User: The target is the lipoprotein LppJ from Mycobacteriaceae: MEPTPIVPSPVVPESQRQAQDTINRYLSDTVNAMPTGSTLDGTRYIVGDGTSFCEDNPSGDDPPVRVTDWRDVEPPEGTDFAGLIDQTGALWKSWGWQVLERDGFDKPNRFGYAPDGYVLQISARPDPTQPPSLIASSPCFPESRRDNGVRKIPVISQTP
The starting minibinder is: DDEDLKYDTELTEAYNEFGQKLSDMSIEQFKKFVKGEPIELDDKTYTYIPKKNVLKIEHDDRSKQFPINLDEYFWPLLQ

Here is the predicted structure of the unmutated complex.
Amino acid sequence: MEPTPIVPSPVVPESQRQAQDTINRYLSDTVNAMPTGSTLDGTRYIVGDGTSFCEDNPSGDDPPVRVTDWRDVEPPEGTDFAGLIDQTGALWKSWGWQVLERDGFDKPNRFGYAPDGYVLQISARPDPTQPPSLIASSPCFPESRRDNGVRKIPVISQTP
Amino acid sequence: DDEDLKYDTELTEAYNEFGQKLSDMSIEQFKKFVKGEPIELDDKTYTYIPKKNVLKIEHDDRSKQFPINLDEYFWPLLQ
């Protein structure tokens, strides 16, 4: 089992909006490198406000939460999903991120650990006819910085 | 930690699928759920905590809690 990379100086989000803006940037940069016509479809993952508590049993004042943004990767018809996952890992590595494949998840997969403490992961689904999942997670931040009025972008498309 | 990340991912996936499980409930089950009665589905336990507006999902000795507003979540399903 590969150890989780150590991030010496994570950037704690100042707000949920800041965390979601950072996630949107990383997801946009990722999809922009995919084959022409690719989108990141989050429309079936709009439960709650995208946050969860970082601790199993949160206690005390202002327990930490994180934002997690789950997407279906929708590449052009006929795309080799395993190749797409490999290329996405190579992309994140080209950004200077630490990139691993992890045993505890459906394979192939790639985990990208950004130096600011954000994590992206792209994984095959158990059903190979389903598109790969792409998940972006923020560092933990105090619950008081959560904002249930901030909505994720339903579909992230490539920019010209 | 890999094990923390694995449970975090698994329970988040269960949370994303939870809407489908709720649509399959009877009205009597739903009334009990919103008062905090746990639901056992497969190998997981789902508990709504009304005082906190939180859904707790448990698997083995691990759990994850998700802030959720049931009015907002159920609005499309209750129309």
């Amino acid at each position: 089992m590969e150890p989780t990379p150590i991030v010496p100086s994570p950037v704690v989000p100042e707000s949920q909006r800041q965390a979601q803006d950072t996630i949107n940037r990383y997801l946009s940069d990722t999809v922009n490198a995919m084959p022409t016509g690719s989108t990141l479809d989050g429309t079936r993952y709009i439960v709650g406000d995208g946050t969860s508590f970082c601790e199993d049993n949160p206690s005390g004042d202002d327990p930490p939460v994180r934002v997690t943004d789950w997407r279906d990767v929708e590449p052009p018809e006929g795309t080799d999903f395993a190749g797409l996952i490999d290329q996405t890992g190579a992309l994140w590595k080209s950004w200077g991120w630490q990139v691993l494949e992890r045993d505890g998840f459906d394979k192939p997969n790639r985990f990208g650990y950004a130096p600011d403490g954000y994590v992206l992961q792209i994984s095959a689904r158990p059903d190979p006819t389903q598109p790969p999942s792409l998940i972006a997670s923020s560092p933990c931040f105090p619950e008081s910085r959560r904002d249930n009025g901030v909505r994720k972008i339903p579909v992230i498309s490539q920019t010209p | 930690d890999d094990e923390d990340l694995k449970y975090d991912t698994e329970l988040t996936e269960a949370y994303n699928e939870f809407g489908q499980k709720l649509s399959d409930m009877s009205i009597e089950q739903f009334k009990k759920f919103v008062k905090g009665e746990p639901i056992e589905l497969d190998d997981k336990t789902y508990t709504y905590i009304p005082k906190k507006n939180v859904l707790k999902i448990e698997h083995d000795d691990r759990s994850k809690q998700f802030p959720i507003n049931l009015d907002e979540y159920f609005w499309p399903l209750l129309q």

Reply: The structures and binding effects described here, however plausible, are computed rather than measured.

User: Binder D2 touches target M1 and salt-bridges R102, S63 hydrogen-bonds to the target's D56 backbone, and P67 rests against target F53 and R146. What's the verdict on D2Y/S63T/P67R?

Reply: Unfavourable, with much weaker predicted binding. No reliable bound structure emerges. Losing the salt bridge or putting arginine beside target R146 could hurt, but the mutations aren't separated. The starting sequence remains the working design.

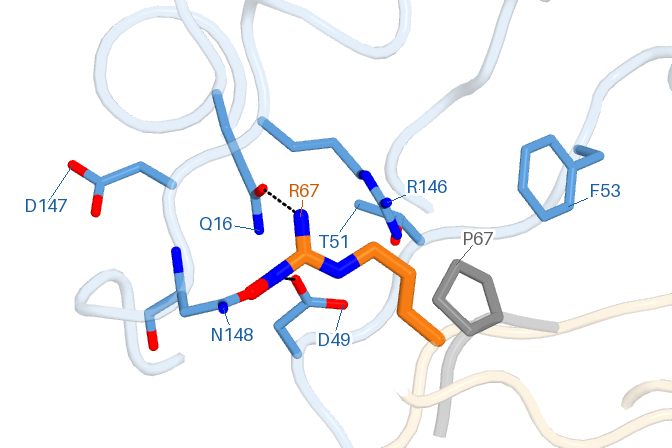
P67R near target F53 and R146, with the old side chain gray, the new one orange and target residues blue. These views use one predicted model apiece and draw its polar contacts as dashes; the discussion ignores those that don't recur across predictions.

User: Binder D1 grazes target T4, R62 salt-bridges target D56, and F66 lies against target S52. Gain, loss or no change from D1E/R62I/F66L?

Reply: A large predicted loss. The binder can't be placed with confidence, perhaps because its interface strand gives up both a charge pair and an aromatic ring.

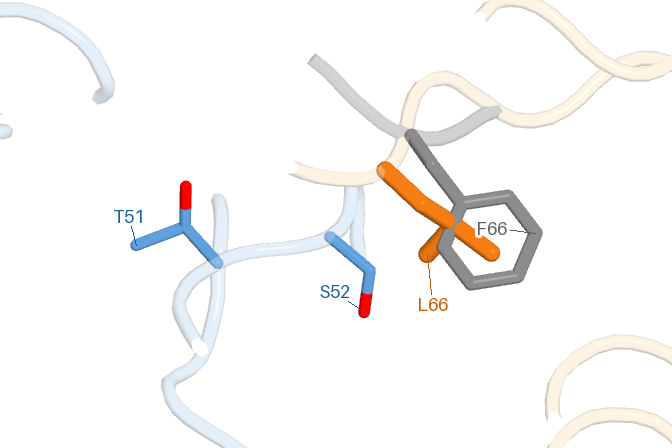
F66L beside target T51 and S52.

User: Binder K6 brushes target G104 and F105, and Y15 touches target V47. Q65 pairs backbones with target F53 and contacts both it and P58. State whether K6W/Y15F/Q65L is favourable or unfavourable for binding.

Reply: Strongly unfavourable in the prediction. There is no dependable pose, so contacts can't reveal which mutation is responsible.

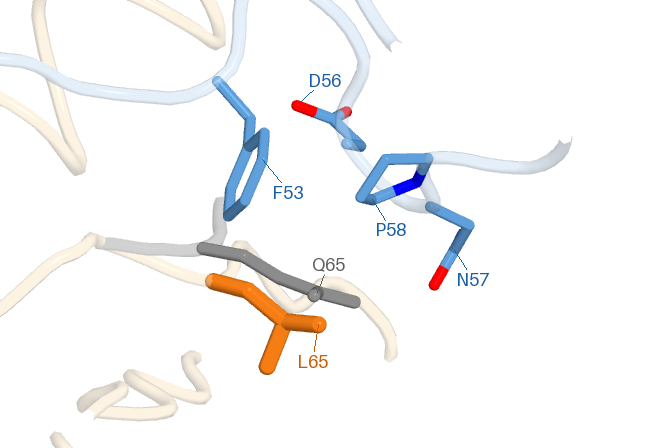
Q65L among target F53, D56, N57 and P58.

User: Binder E13 touches target W70 and salt-bridges R125, while R62 and F66 meet target D56 and S52. What does E13T/R62F/F66L do to affinity?

Reply: It sharply reduces predicted affinity, leaving the binding mode uncertain. Removing charged partners may contribute, as may the recurring F66L.

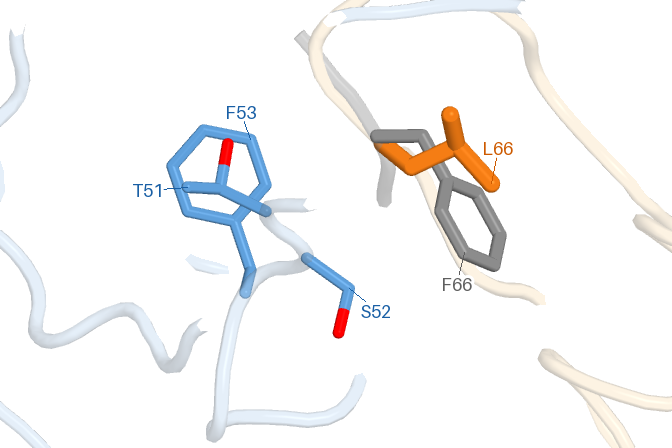
F66L with target T51, S52 and F53.

User: Binder S63 bonds to the target's D56 backbone, and Q65 contacts target F53 and P58. Between them, K64 hydrogen-bonds to target S52 and the F53 backbone, near like-charged R66. What's the verdict on S63N/K64T/Q65I?

Reply: Unfavourable, with far weaker binding expected. No convincing complex forms. Replacing three consecutive side chains may disturb how this strand fits against the target's.

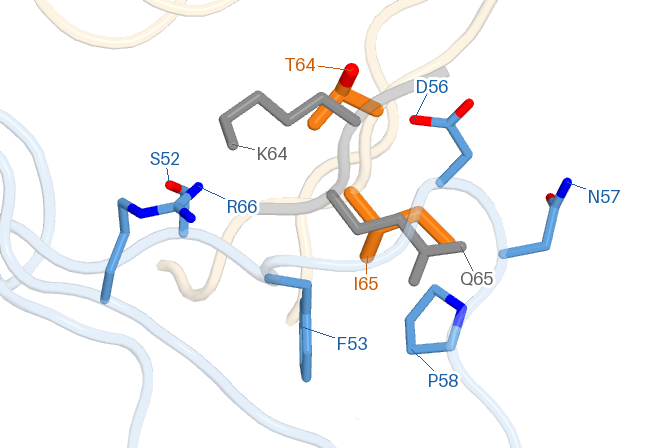
K64T/Q65I near target S52, F53, P58 and R66.

User: Binder L5 leans on target R102 and F105, N16 touches target Y45, and K52 just reaches target P58. Gain, loss or no change from L5F/N16T/K52L?

Reply: A heavy computed loss, without a trustworthy pose. Phenylalanine might crowd the leucine's site, though the other mutations could equally be responsible.

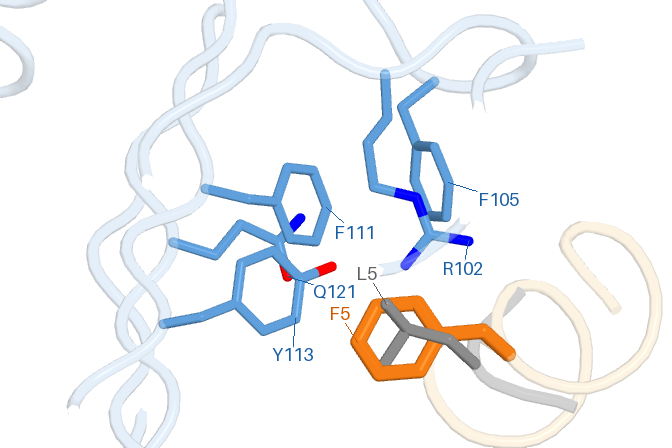
L5F near target R102, F105 and F111.

User: Binder V54, on the third strand, only skims target F53. Is V54M favourable or unfavourable?

Reply: Very unfavourable, by prediction, and the binder has no settled placement. So slight a contact doesn't explain this; possibly the longer methionine disturbs the binder's own packing.

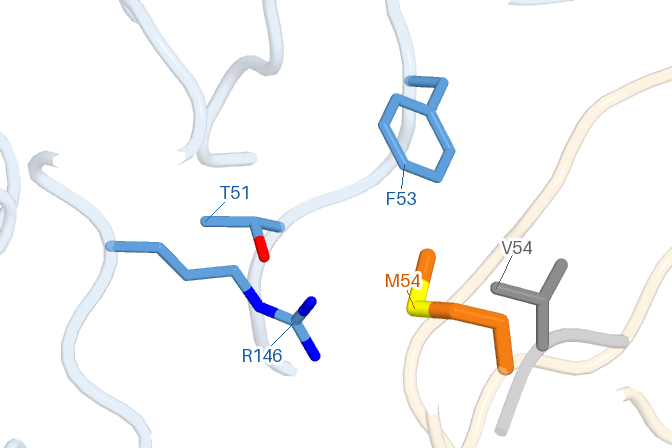
V54M near target T51, F53 and R146.

User: Binder N16, on the first helix, touches target Y45. What does N16F do to affinity?

Reply: It raises predicted affinity. F16 keeps target Y45 and adds V47 and W70, although binder Y73 loses its packing against V47. A phenyl ring probably suits this aromatic, nonpolar patch better than a small polar amide. This mutant becomes the working design.

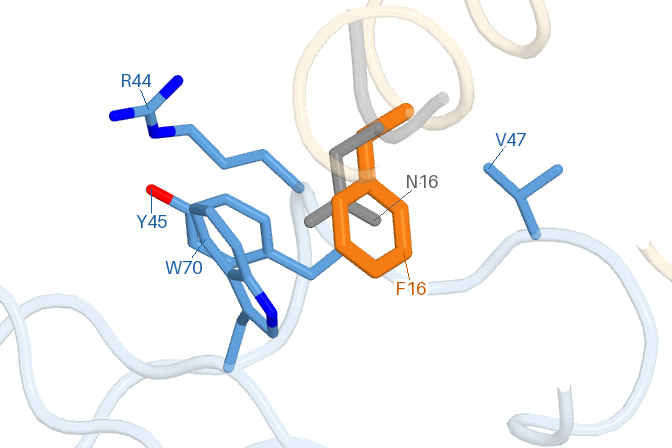
N16F among target R44, Y45, V47 and W70.

User: Now binder E13 touches target W70, S63 hydrogen-bonds to target N57 and the D56 backbone, and E72 has no steady partner. What's the verdict on E13S/S63D/E72Q?

Reply: Unfavourable, with much weaker modelled binding. S13 still touches target W70, but D63 loses the hydrogen bonds. Repulsion from target D56 is plausible, though the mutation at 13 may matter too.

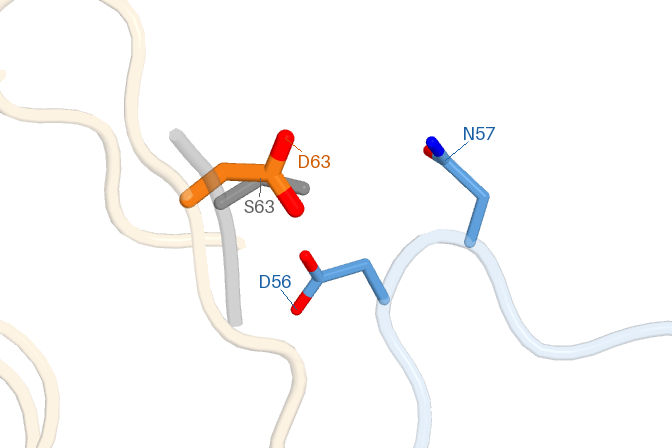
S63D beside target D56 and N57.

User: Binder E13 meets target W70, Q65 meets target F53 and P58, and Y73 grazes target I46, V47 and G48. Gain, loss or no change from E13K/Q65L/Y73F?

Reply: Essentially no predicted change. K13 and L65 preserve the old contacts, F73 settles against target V47, and F16 reaches target G50 and T68. Binder R62 and S63 lose their bonds to target D56, perhaps cancelling those gains. The mutations aren't kept.

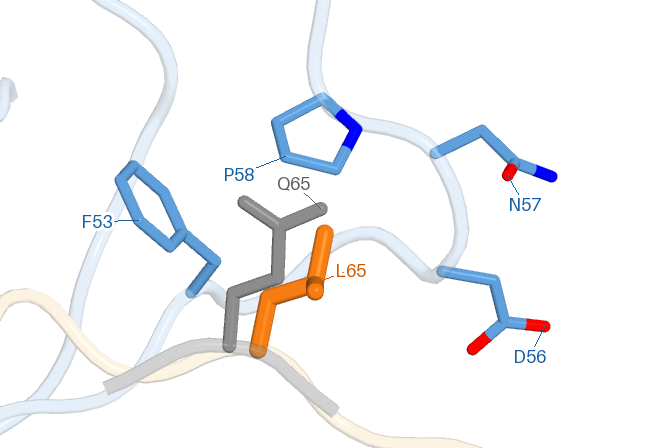
Q65L alongside target F53, D56, N57 and P58.

User: Binder L5 contacts target F105 and F111, T9 contacts target W70 and F105, and Q65 still meets target F53 and P58. Is L5A/T9L/Q65R favourable or unfavourable?

Reply: Unfavourable, as modelled. L9 adds target I135, and R65 hydrogen-bonds to target N57 and the D56 backbone. However, A5 loses target F111, and binder R62 and S63 lose their bonds to D56. Those losses may outweigh the additions.

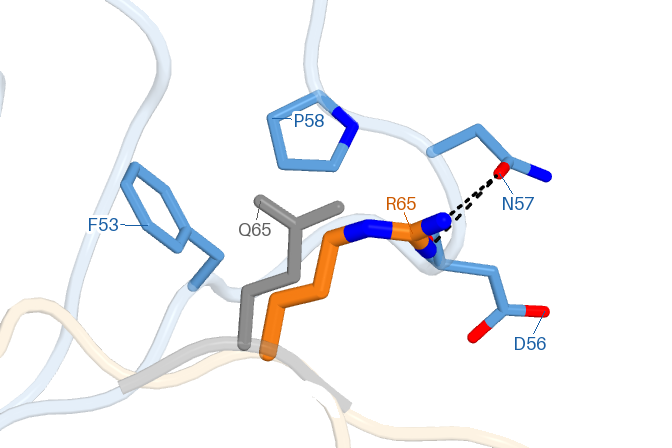
Q65R near target F53, D56, N57 and P58.

User: Binder T9 sits against target W70 and F105, Q65 against target F53 and P58, and P67 against target F53 and R146. What does T9Q/Q65H/P67F do to affinity?

Reply: It raises computed affinity. Those contacts persist, while Q9 hydrogen-bonds to target Q121 and H65 to the target's D56 backbone. F67 adds packing with target T51, V65 and E143, plus a backbone hydrogen bond to T51. Proline lacks a backbone NH, so replacing it plausibly extends the strand pairing, though no mutation can take sole credit. All three join the working design.

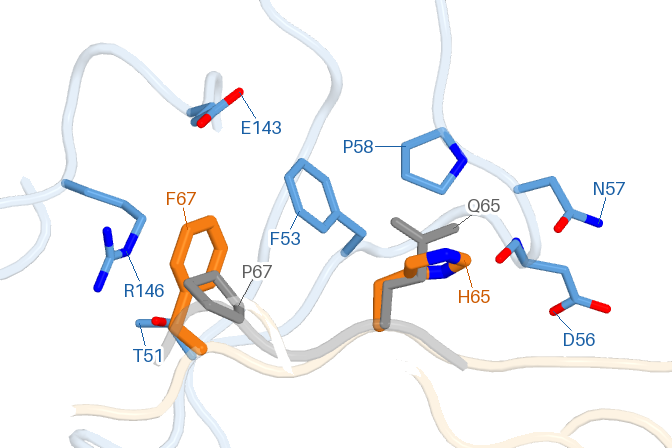
Q65H/P67F with target T51, F53, D56, E143 and R146.

User: Binder F66 lies against target S52. What's the verdict on F66E?

Reply: Unfavourable, with far weaker predicted binding and no reliable pose. Burying a charge between the strand-pairing residues could be costly. Both mutants containing F66L also fare badly, suggesting that the ring itself matters.

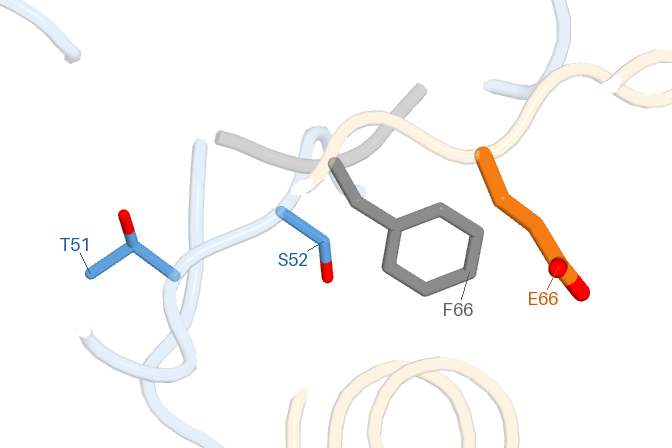
F66E laid onto the earlier design's pose, beside target T51 and S52.

User: Binder E13 rests on target W70. Gain, loss or no change from E13M?

Reply: A large predicted loss. M13 still touches W70, but the binder shifts, and its K64 and H65 lose their bonds to target D56. The local contacts don't explain why, and negative charge seems inessential, since the mutant containing E13K is neutral.

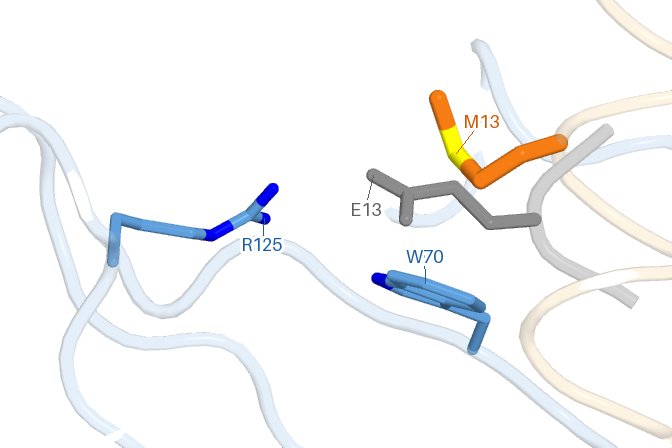
E13M near target W70 and R125.

User: Binder K6 contacts target G104 and F105. Y15 touches target V47 and hydrogen-bonds to the G50 backbone, and E72 salt-bridges target R151. Is K6R/Y15L/E72P favourable or unfavourable?

Reply: Neither; the prediction looks neutral. R6 keeps the lysine's contacts and L15 keeps target V47, but the links to target G50 and R151 disappear. They may be dispensable or compensated for. The working design stays.

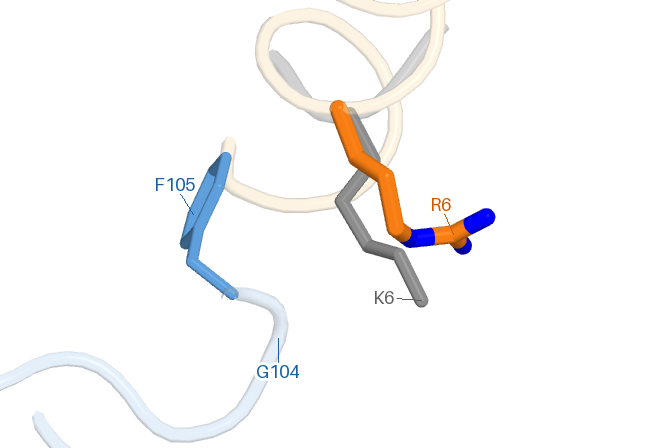
K6R beside target G104 and F105.

User: Binder L5 touches target R102, F105 and F111; F16 touches target Y45, G50 and W70; and F67 touches target T51, F53, V65, E143 and R146. What does L5G/F16Y/F67Y do to affinity?

Reply: It greatly reduces expected affinity, and no credible pose remains. Glycine removes packing and can destabilise a helix, while the added hydroxyls may be awkward to bury. These effects can't be separated here.

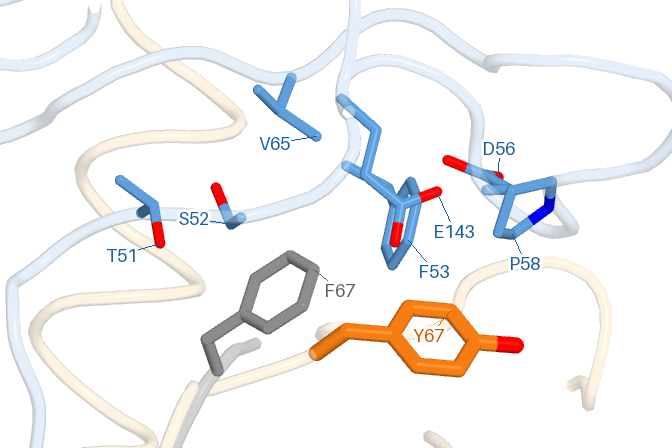
F67Y laid onto the earlier design's pose, near target T51, F53, V65 and E143.

User: Binder S63 hydrogen-bonds to target N57 and the D56 backbone. What's the verdict on S63A?

Reply: Neutral. Predicted binding is about unchanged, although A63 only brushes those residues. The serine's bonds may be worth little more than bonds to water. S63 stays.

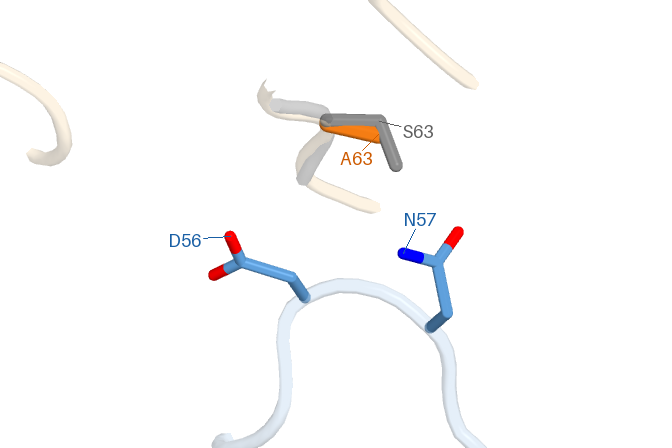
S63A beside target D56 and N57.

User: Binder I68 touches target V47, while D61, in a loop, and P76, in the third helix, have no steady target partners. Gain, loss or no change from D61G/I68F/P76K?

Reply: A predicted gain. G61 makes no steady contact, F68 keeps target V47, and K76 lies against target I46, hydrogen-bonding to the I46 and G48 backbones. Binder D8 gains a salt bridge to target R66, while binder K52 and K64 lose theirs. Lysine's reach to the loop's carbonyls may help, but its effect isn't isolated. All three mutations enter the working design.

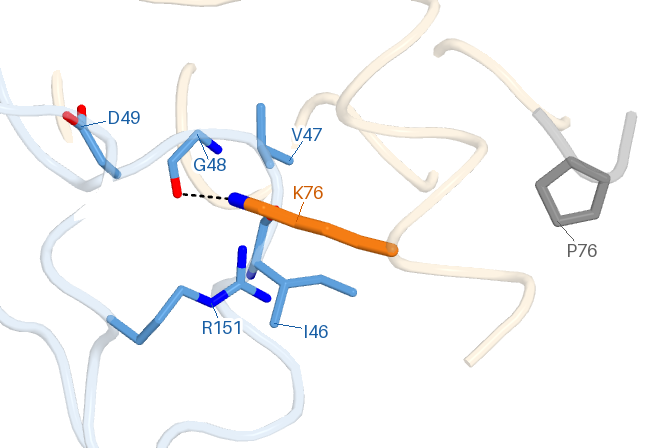
P76K near target I46, V47 and G48, with the old binder laid onto the new pose.

User: In this working design, S63 still bonds to target D56 and N57. Is S63A favourable or unfavourable here?

Reply: Neither; it is again predicted to be neutral. A63 merely grazes target D56, and K76 loses its packing against target I46. The serine hydroxyl again seems optional, and the mutation isn't carried forward.

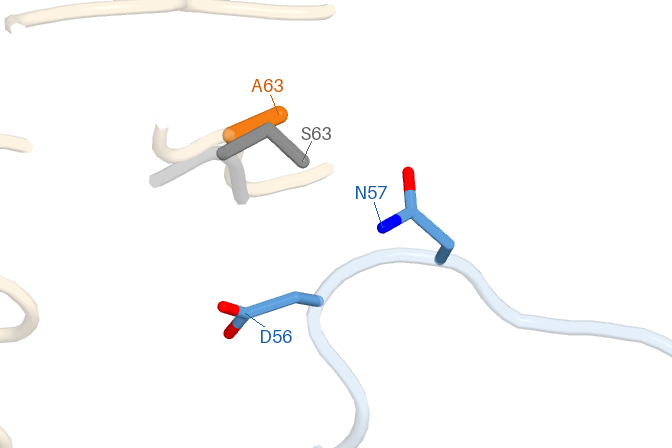
S63A with target D56 and N57.

User: Which design is best overall?

Reply: The one carrying T9Q/N16F/D61G/Q65H/P67F/I68F/P76K, which has a confidently modelled interface and far better predicted binding than the start: DDEDLKYDQELTEAYFEFGQKLSDMSIEQFKKFVKGEPIELDDKTYTYIPKKNVLKIEHDGRSKHFFFNLDEYFWKLLQ

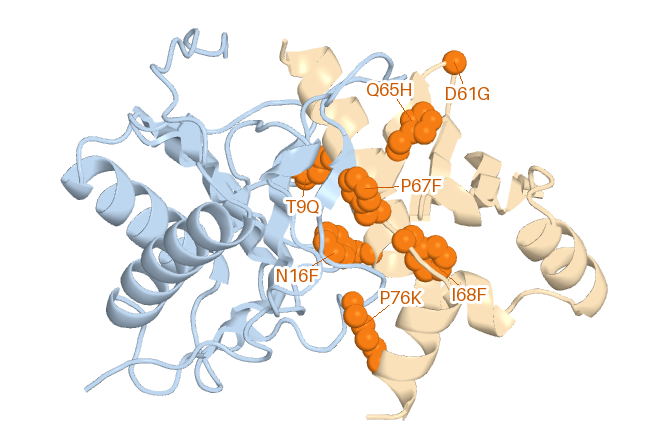
The whole final complex, with the target pale blue, the binder pale orange and side chains that differ from the start as orange spheres.

User: What does this target want from a binder?

Reply: The predictions favour a helix covering the target's aromatic surface. The clearest evidence is for phenylalanine at binder position 16, against target Y45 and W70. Along that helix, L5 supplies nonpolar packing against target F105 and F111, Q9 a hydrogen bond to target Q121, and D2 and D8 acidic partners for target R102 and R66.

They also favour a strand pairing with the target's T51 and F53 backbones, carrying rings at binder H65, F66 and F67, with R62 facing target D56. Beyond it, binder F68 and Y73 cover target V47, and the long, basic K76 reaches that loop's backbone. Support for Q9, H65, F67, F68 and K76 comes only from combined mutations, while position 63 accepts serine or alanine.

The predictions argue against V54M, E13M and F66E, each damaging alone. Less certainly, they disfavour replacing binder L5 or R62, shrinking F66, or placing an acid at position 63 beside target D56.